The target was a putative XRE-family transcriptional regulator from Parvibaculum lavamentivorans.

Target sequence: MQEGNGKSLIEAVRARKRELGISQLSLAKRLGVSQGHLSKVLSKKALVSDKINGRMLKFLERIEEGEHVTTDQLEQEILSALRESPTFRTLVISALEMHKKA

Starting minibinder: SEEELEELLRELRTDLRRLLRFIRYLKFEYREAKKNGGSPELLRKIMILIKIFKSAAKFAKIILKENGVGVEEEEEEAEEEEEEA

A model of the two together, with the target as the first chain:
């Protein structure tokens, strides 16, 4: 069970490291572990402790909050919601009108 | 019709979840822009959009609550985000 979650998490971290172009040393510093330990974890030769697991999740969450969703991507998601959902559009227009009067 | 109302309520729940997600991302963008020396105009634009989406989320929550749809988790998250200094 933990290994299954670890495998999915490890793959996500590895993919994100590649996307960011950061070194394994830099990733180790961000995760608060030695480069050697990180190497073993990424190659699945060492178990992922609860502490390291949490740090990997935070690493992925912080990137998804800021770096994975760029301003342009966020804008496109908002525009898509406005186009696809008449209810979403109505809510936003109503809020806009309220804001203008304020 | 009751079927049309139920579909509308499902769409509004989806809208509410989208709005809360967008607000989280916009707050992160605001924080990063402020840390990185973003212009006052950029910061103002982001904050205005956050306020608009918060109001839209309140509208959705009101409609859902008036029709008996539970929004307690979404409501708690929105209230915590309104406690800005």
């Amino acid at each position: 069970m933990q290994e299954g979650n670890g495998k999915s998490l490890i793959e996500a971290v590895r993919a994100r490291k590649r996307e960011l172009g950061i070194s394994q040393l830099s990733l180790a510093k961000r995760l608060g572990v030695s480069q050697g330990h990180l190497s073993k974890v990424l190659s699945k030769k060492a178990l992922v402790s609860d502490k390291i697991n949490g740090r990997m999740l935070k690493f992925l969450e912080r990137i998804e909050e800021g770096e994975h969703v760029t301003t342009d991507q966020l804008e496109q998601e908002i525009l898509s919601a406005l186009r696809e959902s008449p209810t979403f559009r109505t809510l936003v227009i109503s809020a806009l009108e309220m804001h203008k009067k304020a | 019709s009751e079927e049309e109302l139920e579909e509308l309520l499902r769409e509004l729940r989806t809208d509410l979840r989208r709005l809360l997600r967008f607000i989280r991302y916009l707050k992160f963008e605001y924080r990063e822009a402020k840390k990185n020396g973003g212009s006052p105009e950029l910061l103002r634009k982001i904050m205005i959009l956050i306020k608009i989406f918060k109001s839209a989320a309140k509208f959705a929550k009101i409609i859902l609550k008036e029709n008996g749809v539970g929004v307690e988790e979404e409501e708690e998250e929105a209230e915590e985000e309104e406690e800005e200094a």

All structures and binding effects described here were computed, and none was measured.

## Mutant 1: E29H

With E29H, the binder was predicted to engage the target far better than the starting design did. On binder helix 1, glutamate had hydrogen-bonded to target T71. Histidine instead bonded to the backbone of V69 and lay against T70, so a polar ring may suit this loop. Binder F22, Y25 and F28 also picked up target A81, G66 and E67, respectively. This mutant became the incumbent.

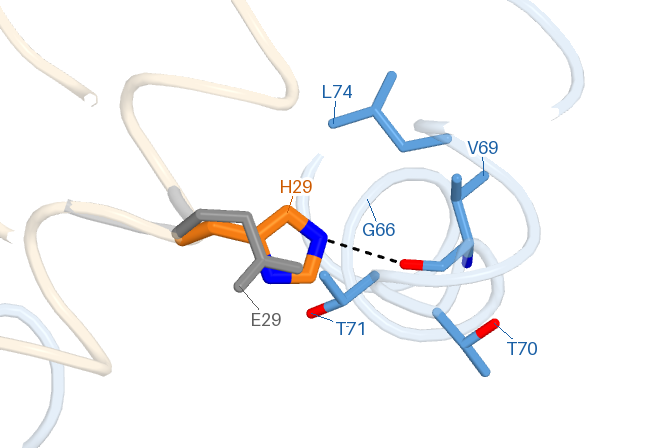
E29H near target V69, T70 and T71, with the old side chain gray, the new one orange and target residues blue. Dashes in these pictures mark polar contacts in a single prediction; the text follows the consensus of the predictions, so the two can differ.

## Mutant 2: R18P, R24V, I48V, F53R

Introducing R18P, R24V, I48V and F53R sharply lowered predicted affinity, and the set was dropped. No reliable complex emerged. Binder R18 had touched target A81 and F88, R24 had paired with E65, I48 had met H99, and F53 had covered I78 and V92. A helix-breaking proline and a charge on a hydrophobic patch were both plausible causes, but neither was tested alone.

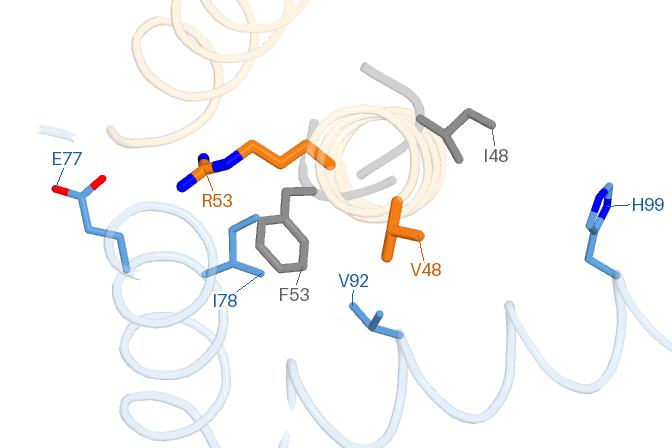
F53R and I48V with target E77, I78, V92 and H99.

## Mutant 3: F22K

For F22K, predicted affinity was far below the incumbent's, and phenylalanine stayed. Its ring had sat among target L74, E77, I78, A81 and F88, whereas the lysine mutant could not be docked with confidence. Even with E77 nearby, a flexible, charged chain was probably a poor substitute on this mostly hydrophobic surface.

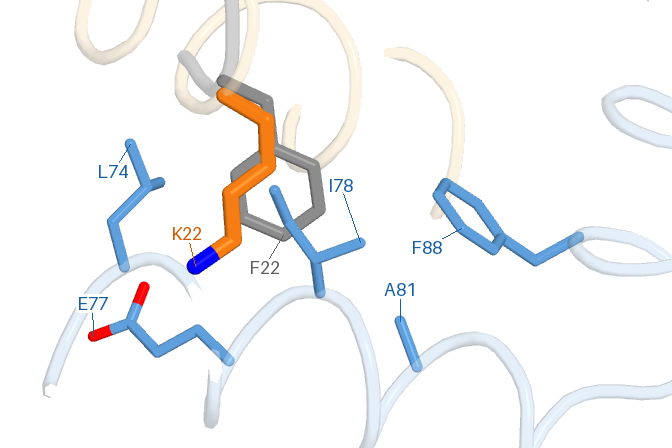
F22K laid onto the earlier pose, with target L74, E77, I78, A81 and F88.

## Mutant 4: L12I, F22Q, E81S, E82K

Carrying L12I, F22Q, E81S and E82K, the modelled complex appeared far less stable than the incumbent, and its pose was uncertain. Binder L12 had rested on target L91, while the two glutamates near the binder's end had no lasting target contact. Losing the F22 ring again was the likeliest cause, though not an isolated one. None was kept.

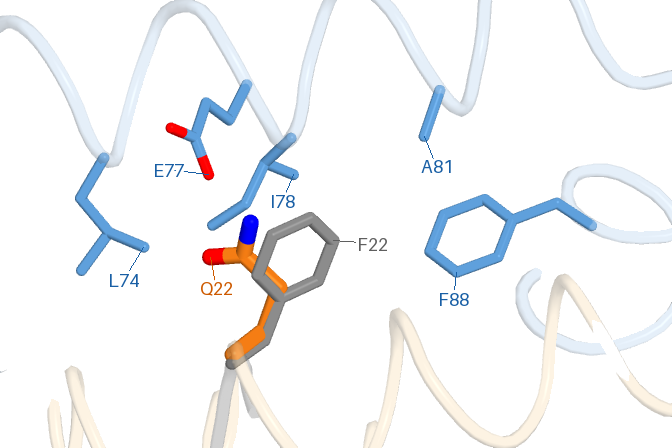
F22Q laid onto the earlier pose, with target L74, I78 and F88.

## Mutant 5: F28Y, H29L, A56F, A60D

The mutant with F28Y, H29L, A56F and A60D was predicted to bind much less tightly and was discarded. It had no dependable pose. Binder F28 had lain on target G66 and E67, and leucine could not supply the side-chain hydrogen bond of H29. Both helix 2 alanines had faced target L91, where added bulk or charge may have fitted badly. The four effects could not be separated.

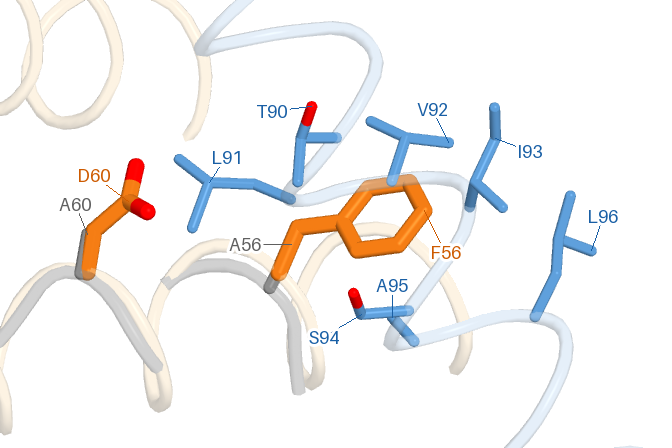
A56F and A60D laid onto the earlier pose, with target L91, V92 and A95.

## Mutant 6: L26Y

Once L26Y was made, predicted recognition of the target deteriorated greatly, so leucine stayed. It had contacted target L74, but tyrosine reached I78 and the binder shifted. Binder F22 lost target A81 and Y25 lost its hydrogen bond to E65, while R24 found G21 and S23. The larger ring probably did not fit the original arrangement.

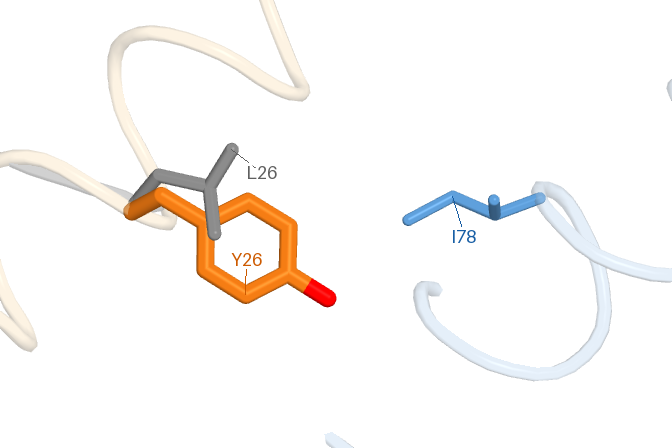
L26Y with target I78, the old binder laid onto the new pose.

## Mutant 7: L26S

With L26S, predicted engagement was roughly preserved, and the incumbent stood. Serine only grazed target L74. Binder F53 lost target V92, while binder R31 and E80 gained L20 and R30. Together with the tyrosine result, this suggested that position 26 tolerated lost bulk better than added bulk.

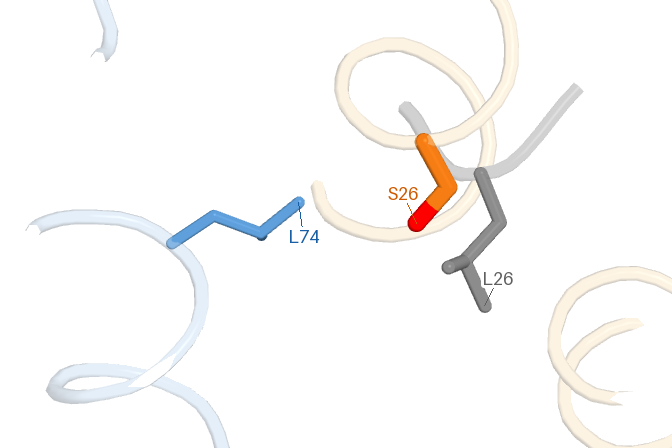
L26S with target L74.

## Mutant 8: F28D

Introducing F28D greatly lowered predicted affinity, and it was rejected. Phenylalanine had covered target G66 and E67, but aspartate yielded no credible pose. It removed a flat packing surface and put a negative charge by an acidic stretch of the target, either of which could have been responsible.

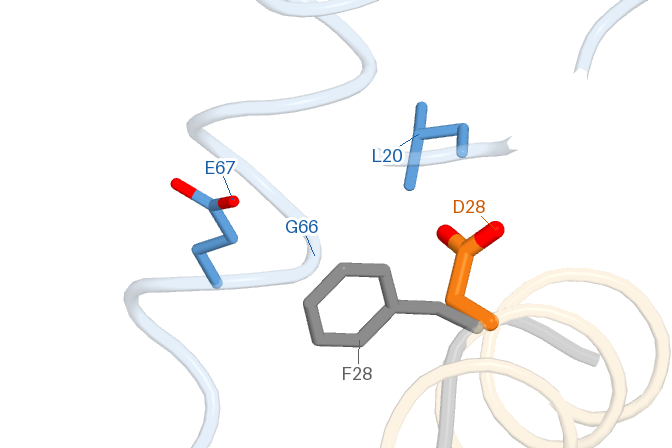
F28D laid onto the earlier pose, with target L20, G66 and E67.

## Mutant 9: L12V, F28Y, I48T

For L12V, F28Y and I48T together, predicted affinity was higher, and all three entered the incumbent. Binder Y28 kept the ring's contacts with target G66 and E67, T48 still met H99, and the shorter V12 let go of L91. Binder E80 gained target R30. These contacts did not clearly explain the gain, and no single mutation could be credited.

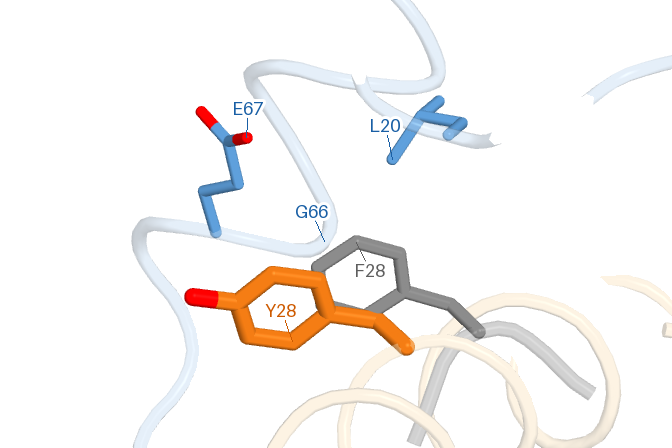
F28Y with target L20, G66 and E67.

## Mutant 10: D15S

Carrying D15S, the modelled complex appeared about as stable as the incumbent, which was retained. Aspartate had hydrogen-bonded to target S85, T87 and the F88 backbone, and had touched T87, F88 and L91. Serine kept only the backbone bond and packing at F88, and the binder's acidic end lost contact with target R62. The wider network seemed dispensable, perhaps because burying a carboxylate offset its benefit.

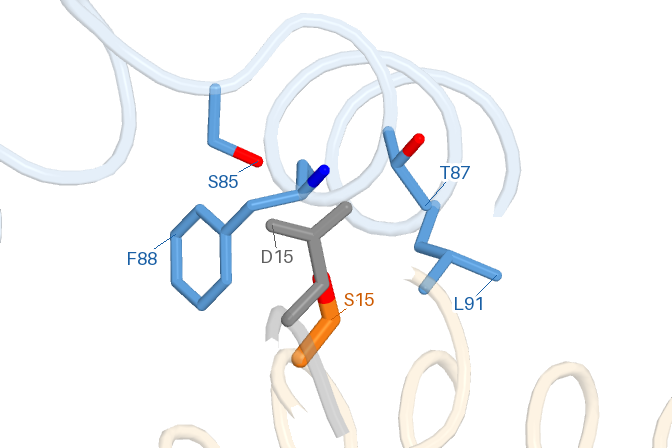
D15S with target S85, T87, F88 and L91.

## Mutant 11: Y25E

The Y25E mutant was predicted to bind more tightly and became the incumbent. Tyrosine had lain across target E65, G66, V69 and L74. In a shifted pose, glutamate still touched V69 and L74, and added hydrogen bonds to H68 and the V69 backbone. Binder Y28 also gained target H68, while binder R24 left both its salt bridge with E65 and its unfavorable position near R62. The new bonds to the loop probably helped.

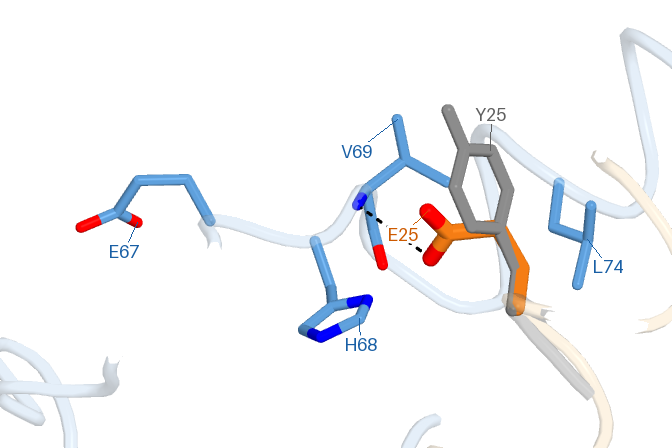
Y25E with target H68, V69 and L74, the old binder laid onto the new pose.

## Mutant 12: K51E

Once K51E was made, predicted recognition continued essentially unaltered, and the mutation was not kept. Neither lysine nor glutamate at this helix 2 position held a contact with the target, which probably explained why reversing the charge mattered little in this design.

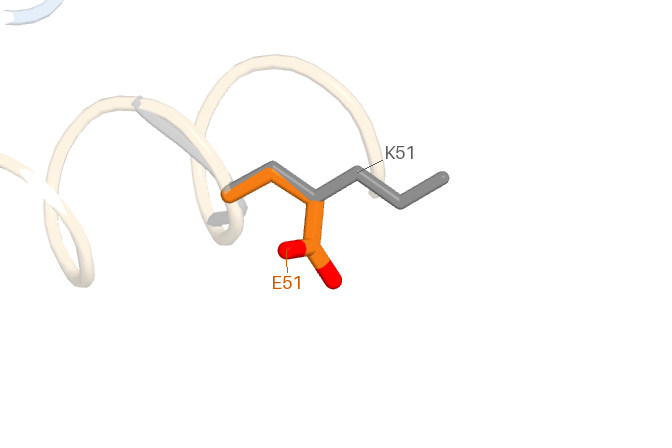
K51E, the old binder laid onto the new pose, with no target residue close enough to draw.

## Mutant 13: D15S, I46L, S55I, E82I

With D15S, I46L, S55I and E82I, predicted engagement was enhanced, and all four were carried forward. Binder S55 had touched only target A95, whereas isoleucine also reached M98 and H99. S15 again held just F88, and L46 and I82 stayed off the target. Binder E11 gained a hydrogen bond to target T87, R18 met F88, and K51 replaced T48 against H99. Since D15S alone had been neutral earlier, broader hydrophobic packing by I55 was a plausible but unproven explanation.

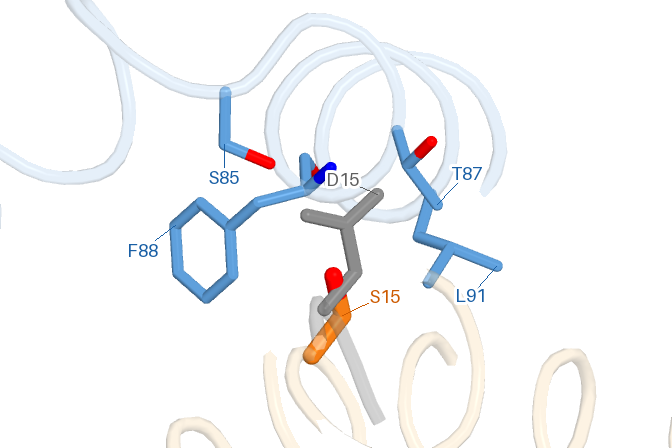
D15S with target S85, T87, F88 and L91.

## Mutant 14: Y28F, F59H, A60L

Introducing Y28F, F59H and A60L lowered predicted affinity steeply, and the set was dropped. Either ring at binder position 28 lay on target H68. H59 retained target M98 but lost the phenylalanine's contacts with S94 and A95. L60 still faced target L91, yet binder S15 came away from F88. Thinner packing at 59, crowding at 60, or both may have been responsible.

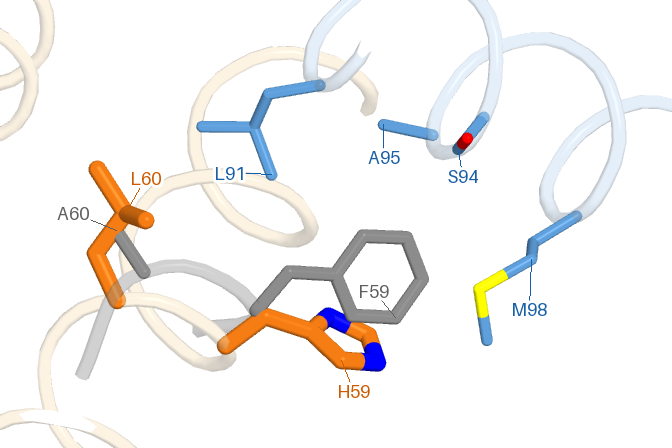
F59H and A60L with target L91, S94, A95 and M98.

## Mutant 15: A60F

For A60F, predicted affinity was far lower, so alanine stayed. Phenylalanine extended the contact from target L91 to F88, and binder A56 and F59 gained V92 and L91. On helix 1, however, E11 lost its packing against target T87, S15 its bond to the F88 backbone, and R18 its contact with F88. The ring appeared to displace these neighbors, consistent with the poor showing of both earlier mutants that enlarged position 60.

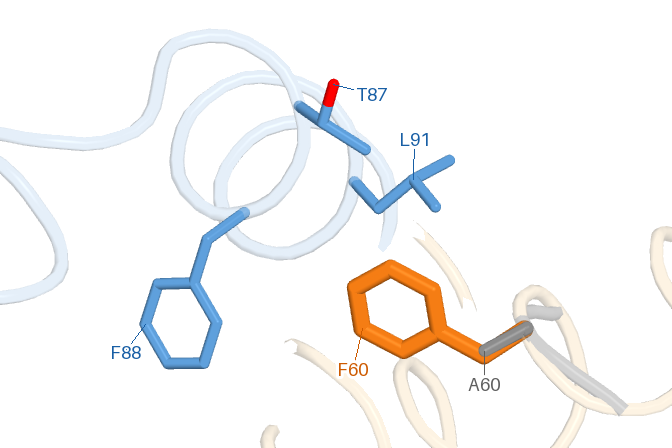
A60F with target T87, F88 and L91, the old binder laid onto the new pose.

## Mutant 16: F22L, Y28K, K51E

Carrying F22L, Y28K and K51E, the modelled complex appeared less stable than the incumbent, and the mutations were not kept. L22 retained target E77, I78 and F88 but lost L74 and A81. K28 left target H68, and E51 hardly reached H99. Binder E25 lost both hydrogen bonds to the loop, although H29 gained a bond to target T71 and contact with L74. Removing two aromatic rings probably cost packing, but their shares were unresolved.

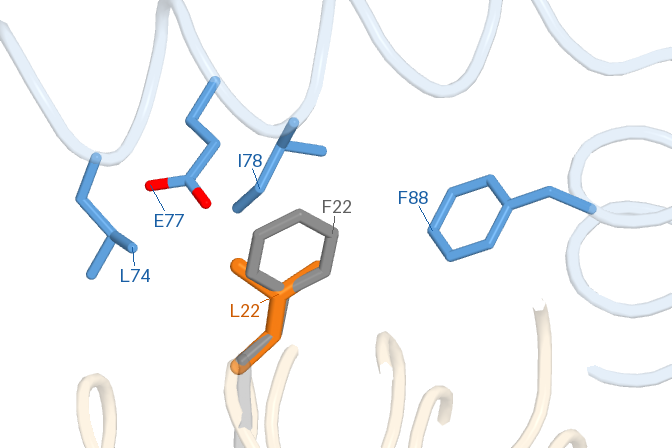
F22L with target L74, E77, I78 and F88, the old binder laid onto the new pose.

## What the predictions favored

Mutant 13 was the best design overall, with a confidently modelled interface and far better predicted binding than the start. It carried L12V, D15S, Y25E, F28Y, E29H, I46L, I48T, S55I and E82I.

Final sequence: SEEELEELLREVRTSLRRLLRFIRELKYHYREAKKNGGSPELLRKLMTLIKIFKIAAKFAKIILKENGVGVEEEEEEAEEEIEEA

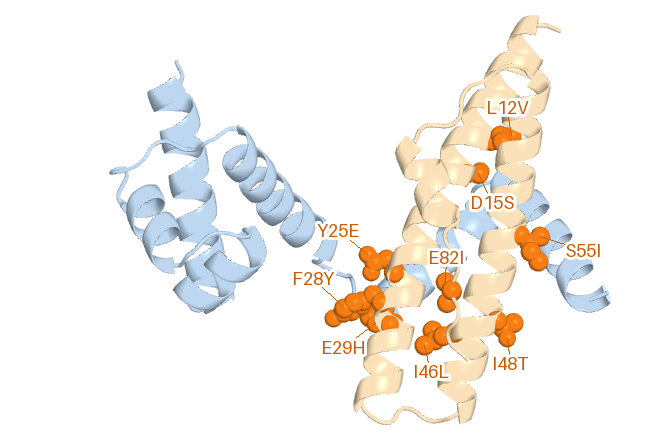
The final complex, with the target pale blue, the binder pale orange and side chains that differ from the start as orange spheres.

The predictions favored a hydrophobic center on target L74, I78, A81 and F88, covered by phenylalanine at binder position 22. Binder F53, I52, I55 and F59 extended this packing over target V92, A95, L96 and M98, though none was tested alone.

At the target loop around H68 and V69, they favored hydrogen-bonding side chains at binder 25 and 29, specifically glutamate and histidine, with an aromatic ring at 28. Against the target F88 backbone, either serine or aspartate served at binder 15. Facing target L91, alanine was preferred at 60, and the alanine at 56 was changed only in combination.

The changes to avoid were a charged or polar residue at binder 22, aspartate at 28, and added bulk at 26 or 60, where larger side chains appeared to disturb contacts elsewhere.